Biochemist: The starting design is a 91-residue minibinder against a NifU-like protein from the Terrabacteria group, possibly just one domain of it.

The binder starts as: NELSKEELKRIFLEVGREKERRLRELFEASEYGTEEDFEFFRNAMRIALGHYIEKMFEAKSYKERMRYLALFIRNMNLFLDIVEERLKKLQ

The target is: MRDEARLEQMRSTLAADGYHLSVTENDSGYDVRITADPEACADCLVPKKVLASMLEPILGVGADAIRLTYPSDVEAAETPSA

How does one sit on the other?

Structural biologist: The binder uses its second and third helices. On helix 2, Ile47, Ala48, His51, Tyr52 and Lys55 meet the target's loop from Asp43 to Pro47 and the helix that follows. On helix 3, Leu78, Phe79 and Ile82 cover a largely nonpolar target surface that includes Met10, Met54 and Ile58, while Arg67 and Arg74 pair with target Asp17. All structures and outcomes here are computed rather than measured, reflecting how a structure prediction model rates each variant's interface.

Biochemist: Each step edits the incumbent, the best binder so far. What does Leu78Met do?

Structural biologist: It is predicted to be very damaging, so the starting design stays. Leu78 rests against target Gln9 and Met10, and methionine also reaches Thr13 and Met54. The extra contacts don't explain the loss, though branched leucine may fit here better than a longer, more flexible chain.

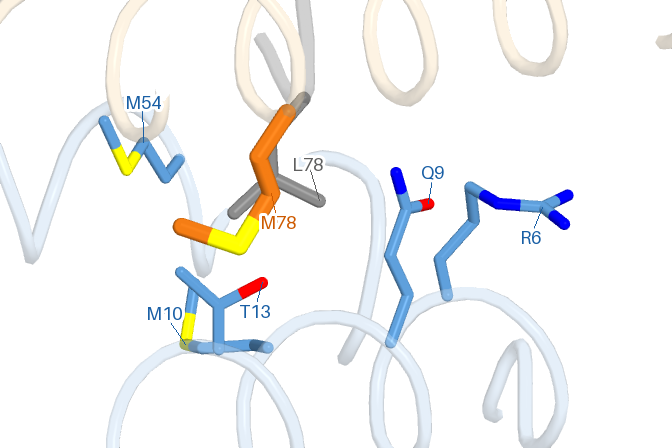
Leu78Met is shown with the old side chain in gray, the new one in orange, and target residues including Gln9, Met10, Thr13 and Met54 in blue. Here and below, any dashes link polar atoms that lie close in one sampled model; the text counts only contacts that most of the models share.

Biochemist: And next door, Phe79Ile?

Structural biologist: It comes out far behind in the prediction and is dropped. Phe79 lies against target Ser53 and Met54. The model cannot place the variant reliably, so its contacts are unknown. Isoleucine branches close to the backbone and may be a poor substitute for a flat ring.

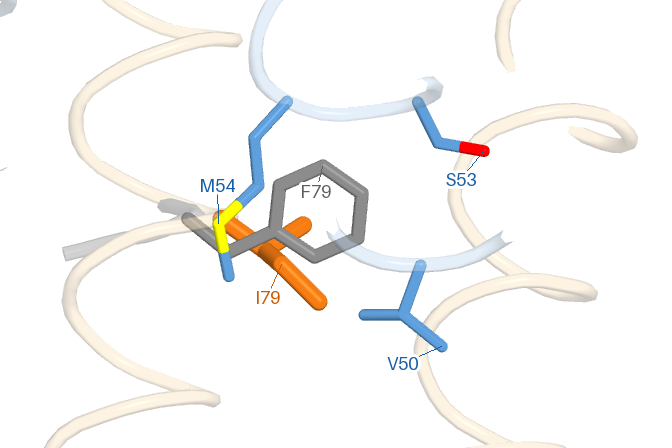
Phe79Ile is laid onto the earlier design's pose beside target Val50, Ser53 and Met54.

Biochemist: What about Lys89Arg, near the end of helix 3?

Structural biologist: The predicted effect is positive, and this variant becomes the incumbent. Lysine only grazes target Asp3, whereas arginine settles against it and hydrogen-bonds to the backbone of target Met1. The charge is unchanged, so arginine's reach and broad hydrogen-bonding tip may be what helps.

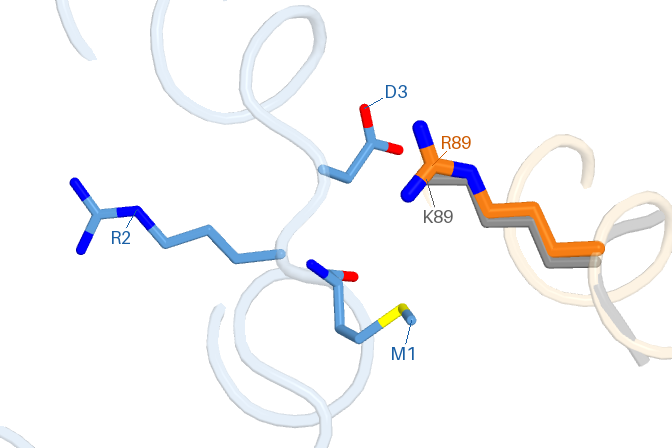
Lys89Arg appears with target Met1, Arg2 and Asp3.

Biochemist: Glu64Lys reverses a charge at the other end of that helix. How does it fare?

Structural biologist: It comes out ahead in the prediction and is carried forward. Neither side chain holds a steady contact with the target, so the contacts offer no explanation. A longer-range attraction to the target's acidic loop is only a guess.

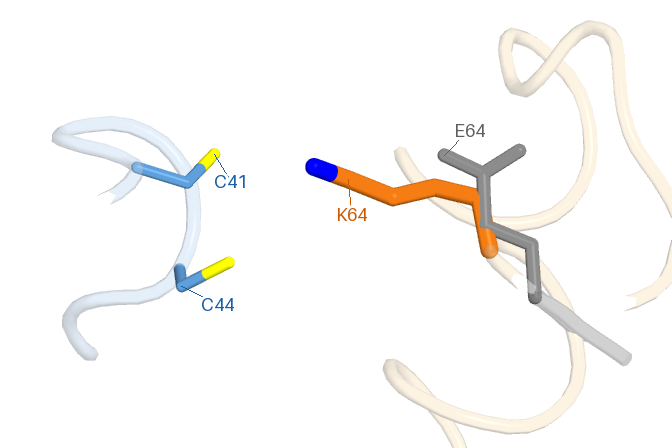
Glu64Lys is drawn with target Cys41 and Cys44.

Biochemist: What happens with Leu71Ser?

Structural biologist: It is predicted to be advantageous and joins the incumbent. Leucine simply leans on target Cys44. Serine keeps that contact and adds hydrogen bonds to target Asp17 and the Cys44 backbone. Binder His51, Tyr52 and Lys64 also gain contacts along the target loop, although some with the target helices disappear. My inference is that a small polar residue lets the loop nestle closer.

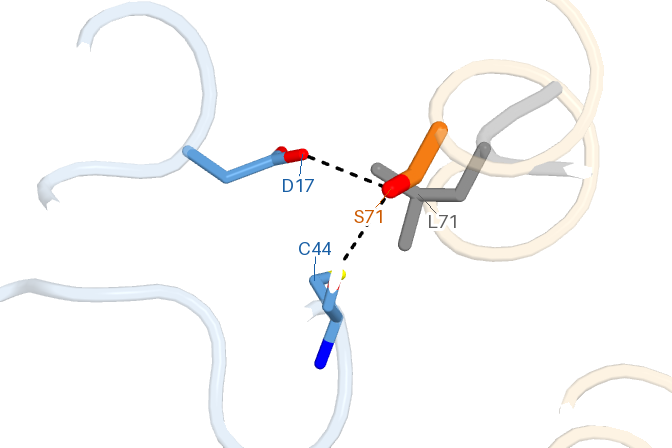
Leu71Ser is seen beside target Asp17 and Cys44.

Biochemist: How about another charge reversal, Glu85Lys?

Structural biologist: It is predicted to be tolerated, with no gain, so Glu85 stays. Glutamate forms a salt bridge with target Arg6 but sits near the negative Asp3. Lysine still touches Arg6, now positive against positive. Each has a like-charged neighbour, which may explain the tie.

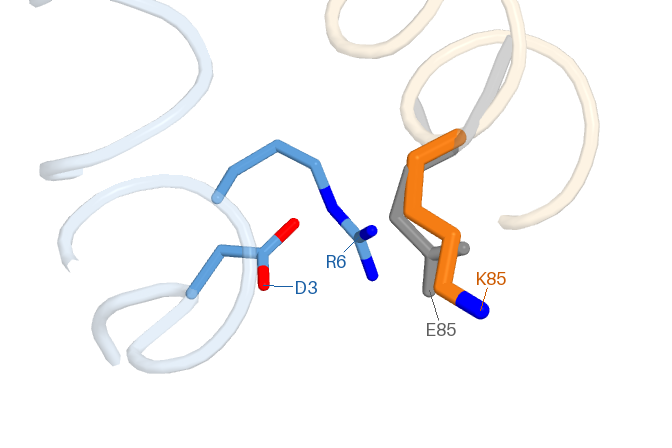
Glu85Lys is shown with target Asp3 and Arg6.

Biochemist: And Arg86Leu?

Structural biologist: It comes out level in the prediction and is not kept. Both side chains lie against target Pro57. That ring is nonpolar, so the contact probably has little use for arginine's charge.

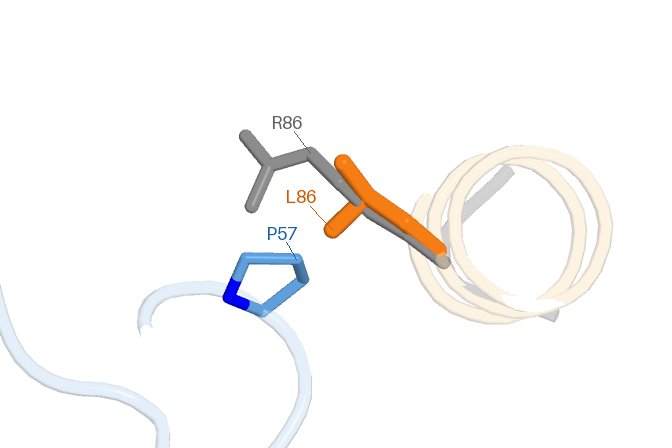
Arg86Leu appears next to target Pro57.

Biochemist: Lys64Glu restores the original residue. What does that step give?

Structural biologist: The predicted effect is neutral, and the incumbent keeps Lys64. Glutamate gives up the contact lysine now has with target Cys41, and binder Arg67 loses its salt bridge to target Asp17. Lysine's earlier advantage doesn't show with Ser71 present, so it may depend on context.

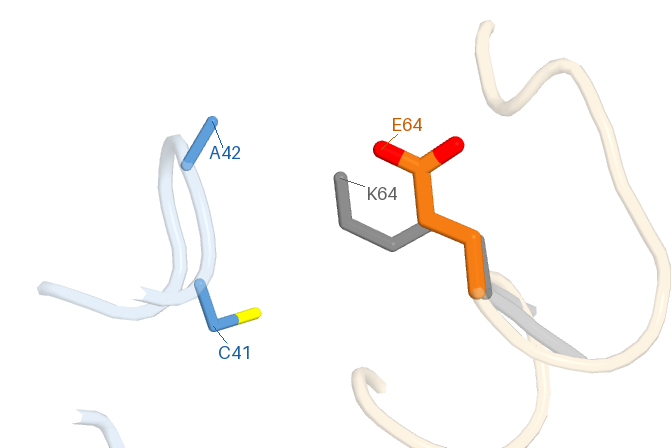
Lys64Glu is drawn alongside target Cys41 and Ala42.

Biochemist: Over on helix 2, what does Lys55Gln do?

Structural biologist: The variant is about as likely to bind, by the model, so Lys55 remains. Glutamine still rests on target Asp43 but cannot form lysine's salt bridge. That pairing seems to add little, as is common where water competes for the charges.

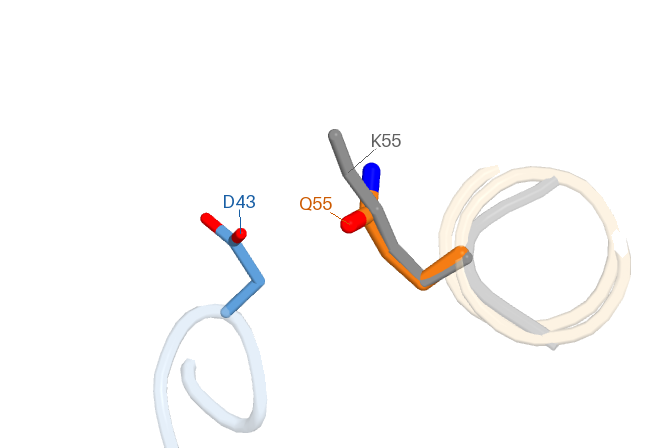
Lys55Gln is pictured with target Asp43.

Biochemist: And Ala48Leu, on the same helix?

Structural biologist: It comes out behind in the prediction, and alanine stays. Ala48 touches target Val50, and leucine extends to Val46 as well. However, binder Tyr52 loses its own contact with Val46, while binder His51 and Lys64 lose packing against target Asp43 and Cys41. The added bulk may crowd its neighbours off the loop.

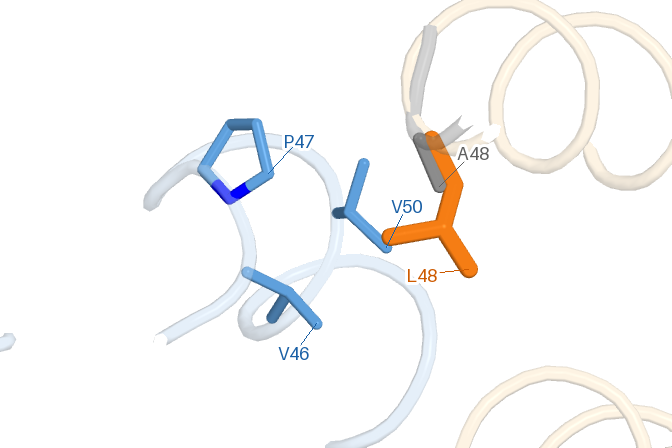
Ala48Leu is shown near target Val46, Pro47 and Val50.

Biochemist: Back on helix 3, what about Asn75Val?

Structural biologist: It is predicted to be tolerated but doesn't displace the incumbent. Valine meets target Val46, as asparagine does. Binder Phe41 regains target Pro57, while Lys64 leaves target Cys41 and Ser71 loses its hydrogen bond to the target's Cys44 backbone. A better nonpolar match may be offset by those losses.

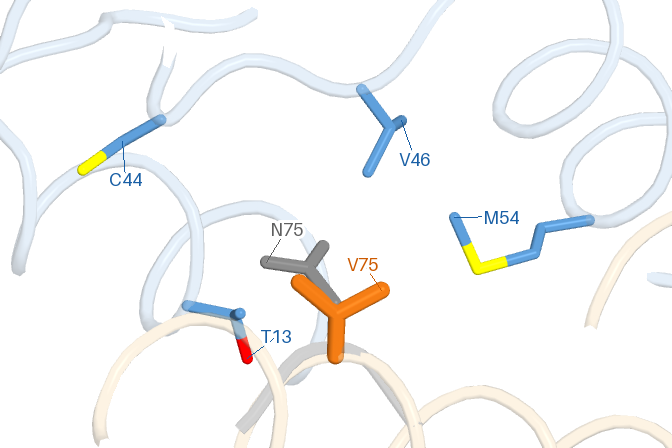
Asn75Val appears among target Thr13, Cys44, Val46 and Met54.

Biochemist: How does Ser71Asn compare?

Structural biologist: It is less likely to bind, by the model, so serine is retained. Asparagine still hydrogen-bonds to target Asp17 and touches Cys44, but the bond to the Cys44 backbone goes. Binder His51 also loses packing against target Asp43, and Arg74 against target Ala16. Since the previous step loses that backbone bond without a penalty, I suspect the larger size matters too.

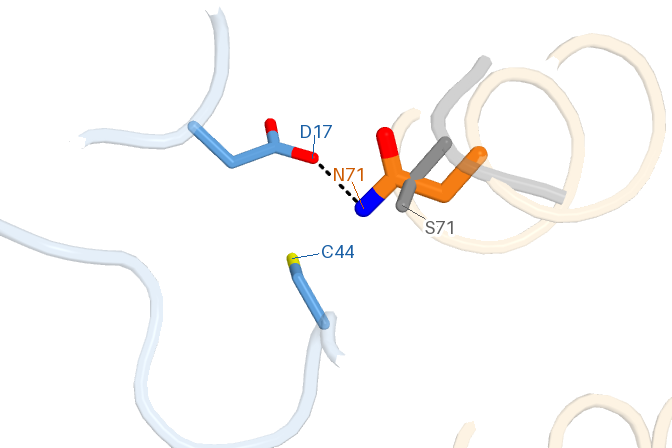
Ser71Asn is drawn with target Asp17 and Cys44.

Biochemist: What comes of Asn75Tyr?

Structural biologist: The prediction is essentially unchanged, and Asn75 stays. Tyrosine reaches beyond target Val46 to Thr13, Leu14 and Met54. Meanwhile binder Leu78 loses target Met54, and Ser71 again loses its backbone bond. There seems to be room for a ring, but filling it may just trade one contact for another.

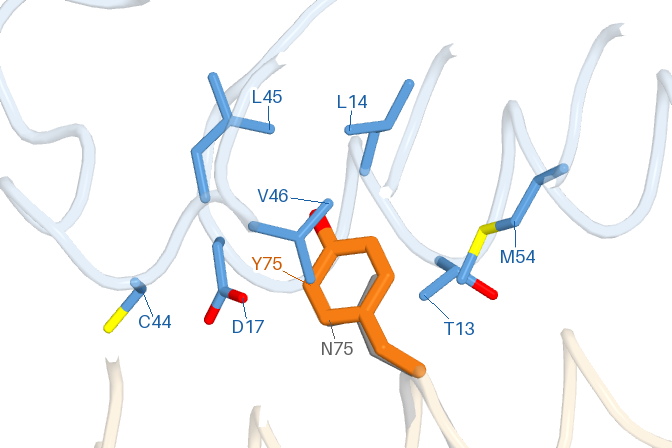
Asn75Tyr is seen with target residues including Thr13, Leu14, Val46 and Met54.

Biochemist: And Asp81Thr?

Structural biologist: It comes out even in the prediction and is set aside. Aspartate's hydrogen bond to target Gln9 gives way to threonine resting against target Arg6, and binder Arg67 loses its bridge to target Asp17. The Gln9 bond looks replaceable.

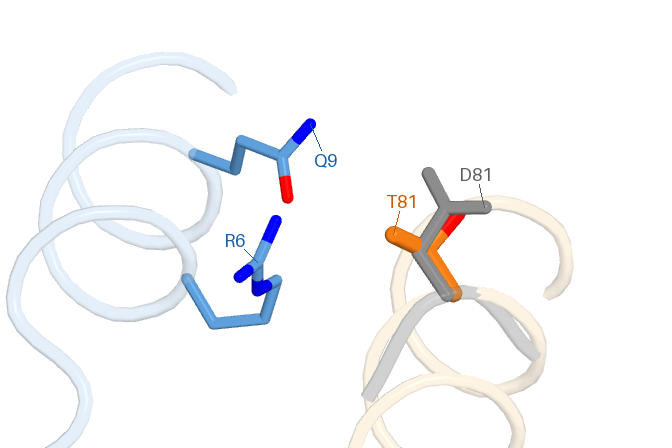
Asp81Thr is shown beside target Arg6 and Gln9.

Biochemist: What does Arg89Gln change?

Structural biologist: Its predicted effect is negligible, so arginine remains. In this incumbent Arg89 forms a salt bridge with target Asp3, which glutamine hardly reaches. That cautions against crediting arginine's earlier gain to its hold on Asp3, and the contacts don't explain why glutamine does as well.

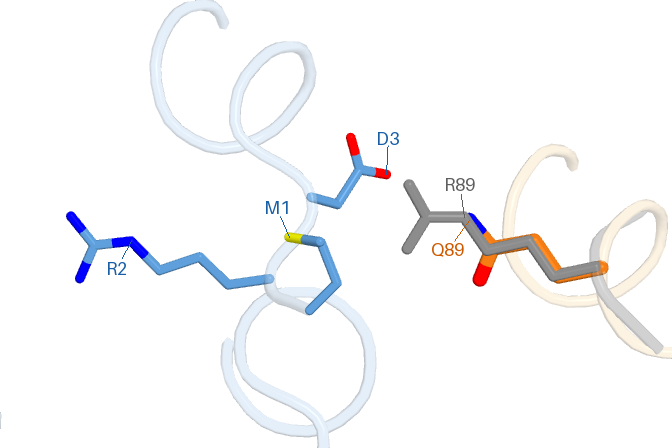
Arg89Gln is pictured with target Met1, Arg2 and Asp3.

Biochemist: What about Ser71Arg?

Structural biologist: The predicted effect is strongly negative, and Ser71 stays. Arginine makes a salt bridge with target Asp17 but gives up Cys44 entirely. Binder His51 loses its hydrogen bond and packing with target Asp43, and Tyr52 no longer packs against target Cys44. A long side chain probably pushes the loop away, consistent with leucine and asparagine also trailing serine.

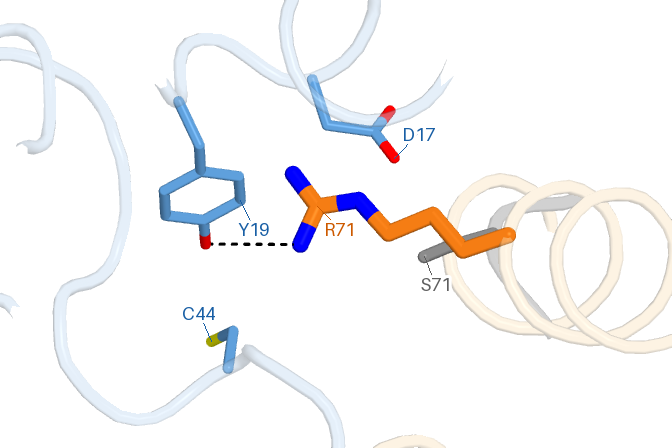
Ser71Arg appears with target Asp17, Tyr19 and Cys44.

Biochemist: How does Phe79His fare?

Structural biologist: It is predicted to be tolerated, though phenylalanine stays. Histidine only brushes target Ser53 and Met54, where phenylalanine sits against them, and binder Phe41 picks up target Pro57. Set beside isoleucine's result, this suggests that a flat ring matters more than hydrophobicity alone.

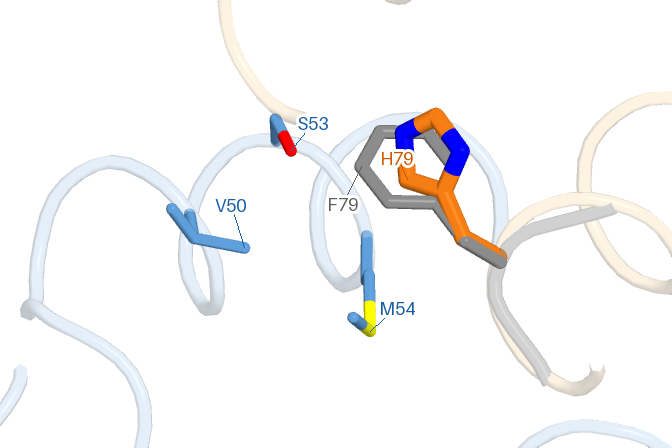
Phe79His is drawn near target Val50, Ser53 and Met54.

Biochemist: And Arg86Ser?

Structural biologist: It is no more or less likely to bind, by the model, and is not adopted. Serine nearly loses arginine's contact with target Pro57. With leucine also level, this position appears to contribute little.

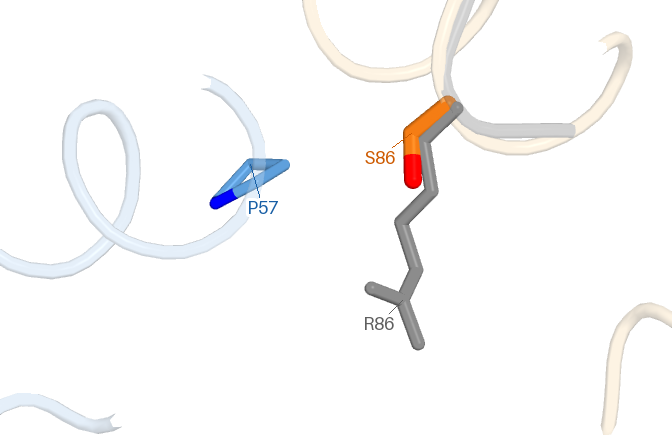
Arg86Ser is shown with target Pro57.

Biochemist: Which design ranks best overall?

Structural biologist: The one with Lys89Arg + Glu64Lys + Leu71Ser, which comes out far ahead of the start in the prediction and has a confidently modelled interface.

Its sequence is: NELSKEELKRIFLEVGREKERRLRELFEASEYGTEEDFEFFRNAMRIALGHYIEKMFEAKSYKKRMRYLASFIRNMNLFLDIVEERLKRLQ

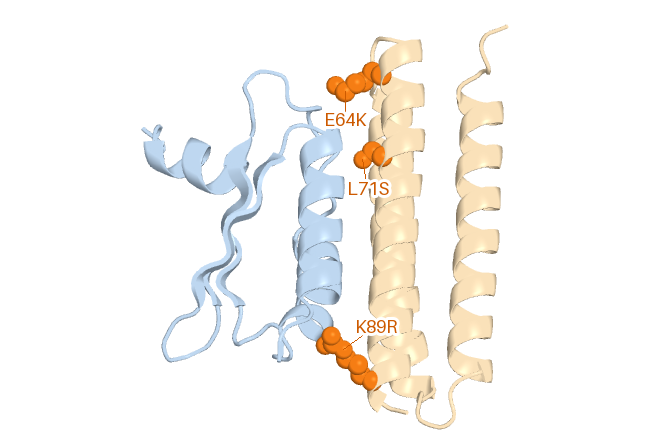
The whole complex has the target in pale blue and the binder in pale orange, with the side chains from Lys89Arg + Glu64Lys + Leu71Ser as orange spheres.

Biochemist: So what does this target want from a binder?

Structural biologist: The predictions favor a close fit to the target loop from Cys41 to Pro47, with small binder residues beside it: serine at 71, bonding to target Asp17 and Cys44, and alanine at 48, against target Val50. Binder His51, Tyr52 and Tyr68 line that loop and hydrogen-bond to its backbone, though no edit tests them. Against the target helices, the predictions favor leucine at 78 and a flat ring at 79, alongside the untested Ile82.

Arg89 and Lys64 are each predicted to help when introduced, yet can later be replaced without clear cost. Binder positions 55, 75, 81, 85 and 86 accept the substitutions tried. What the model disfavors is extra bulk at 48 or 71, methionine at 78 and isoleucine at 79. An added contact or salt bridge is no guarantee of a better prediction, especially when neighbouring residues lose their hold on the loop.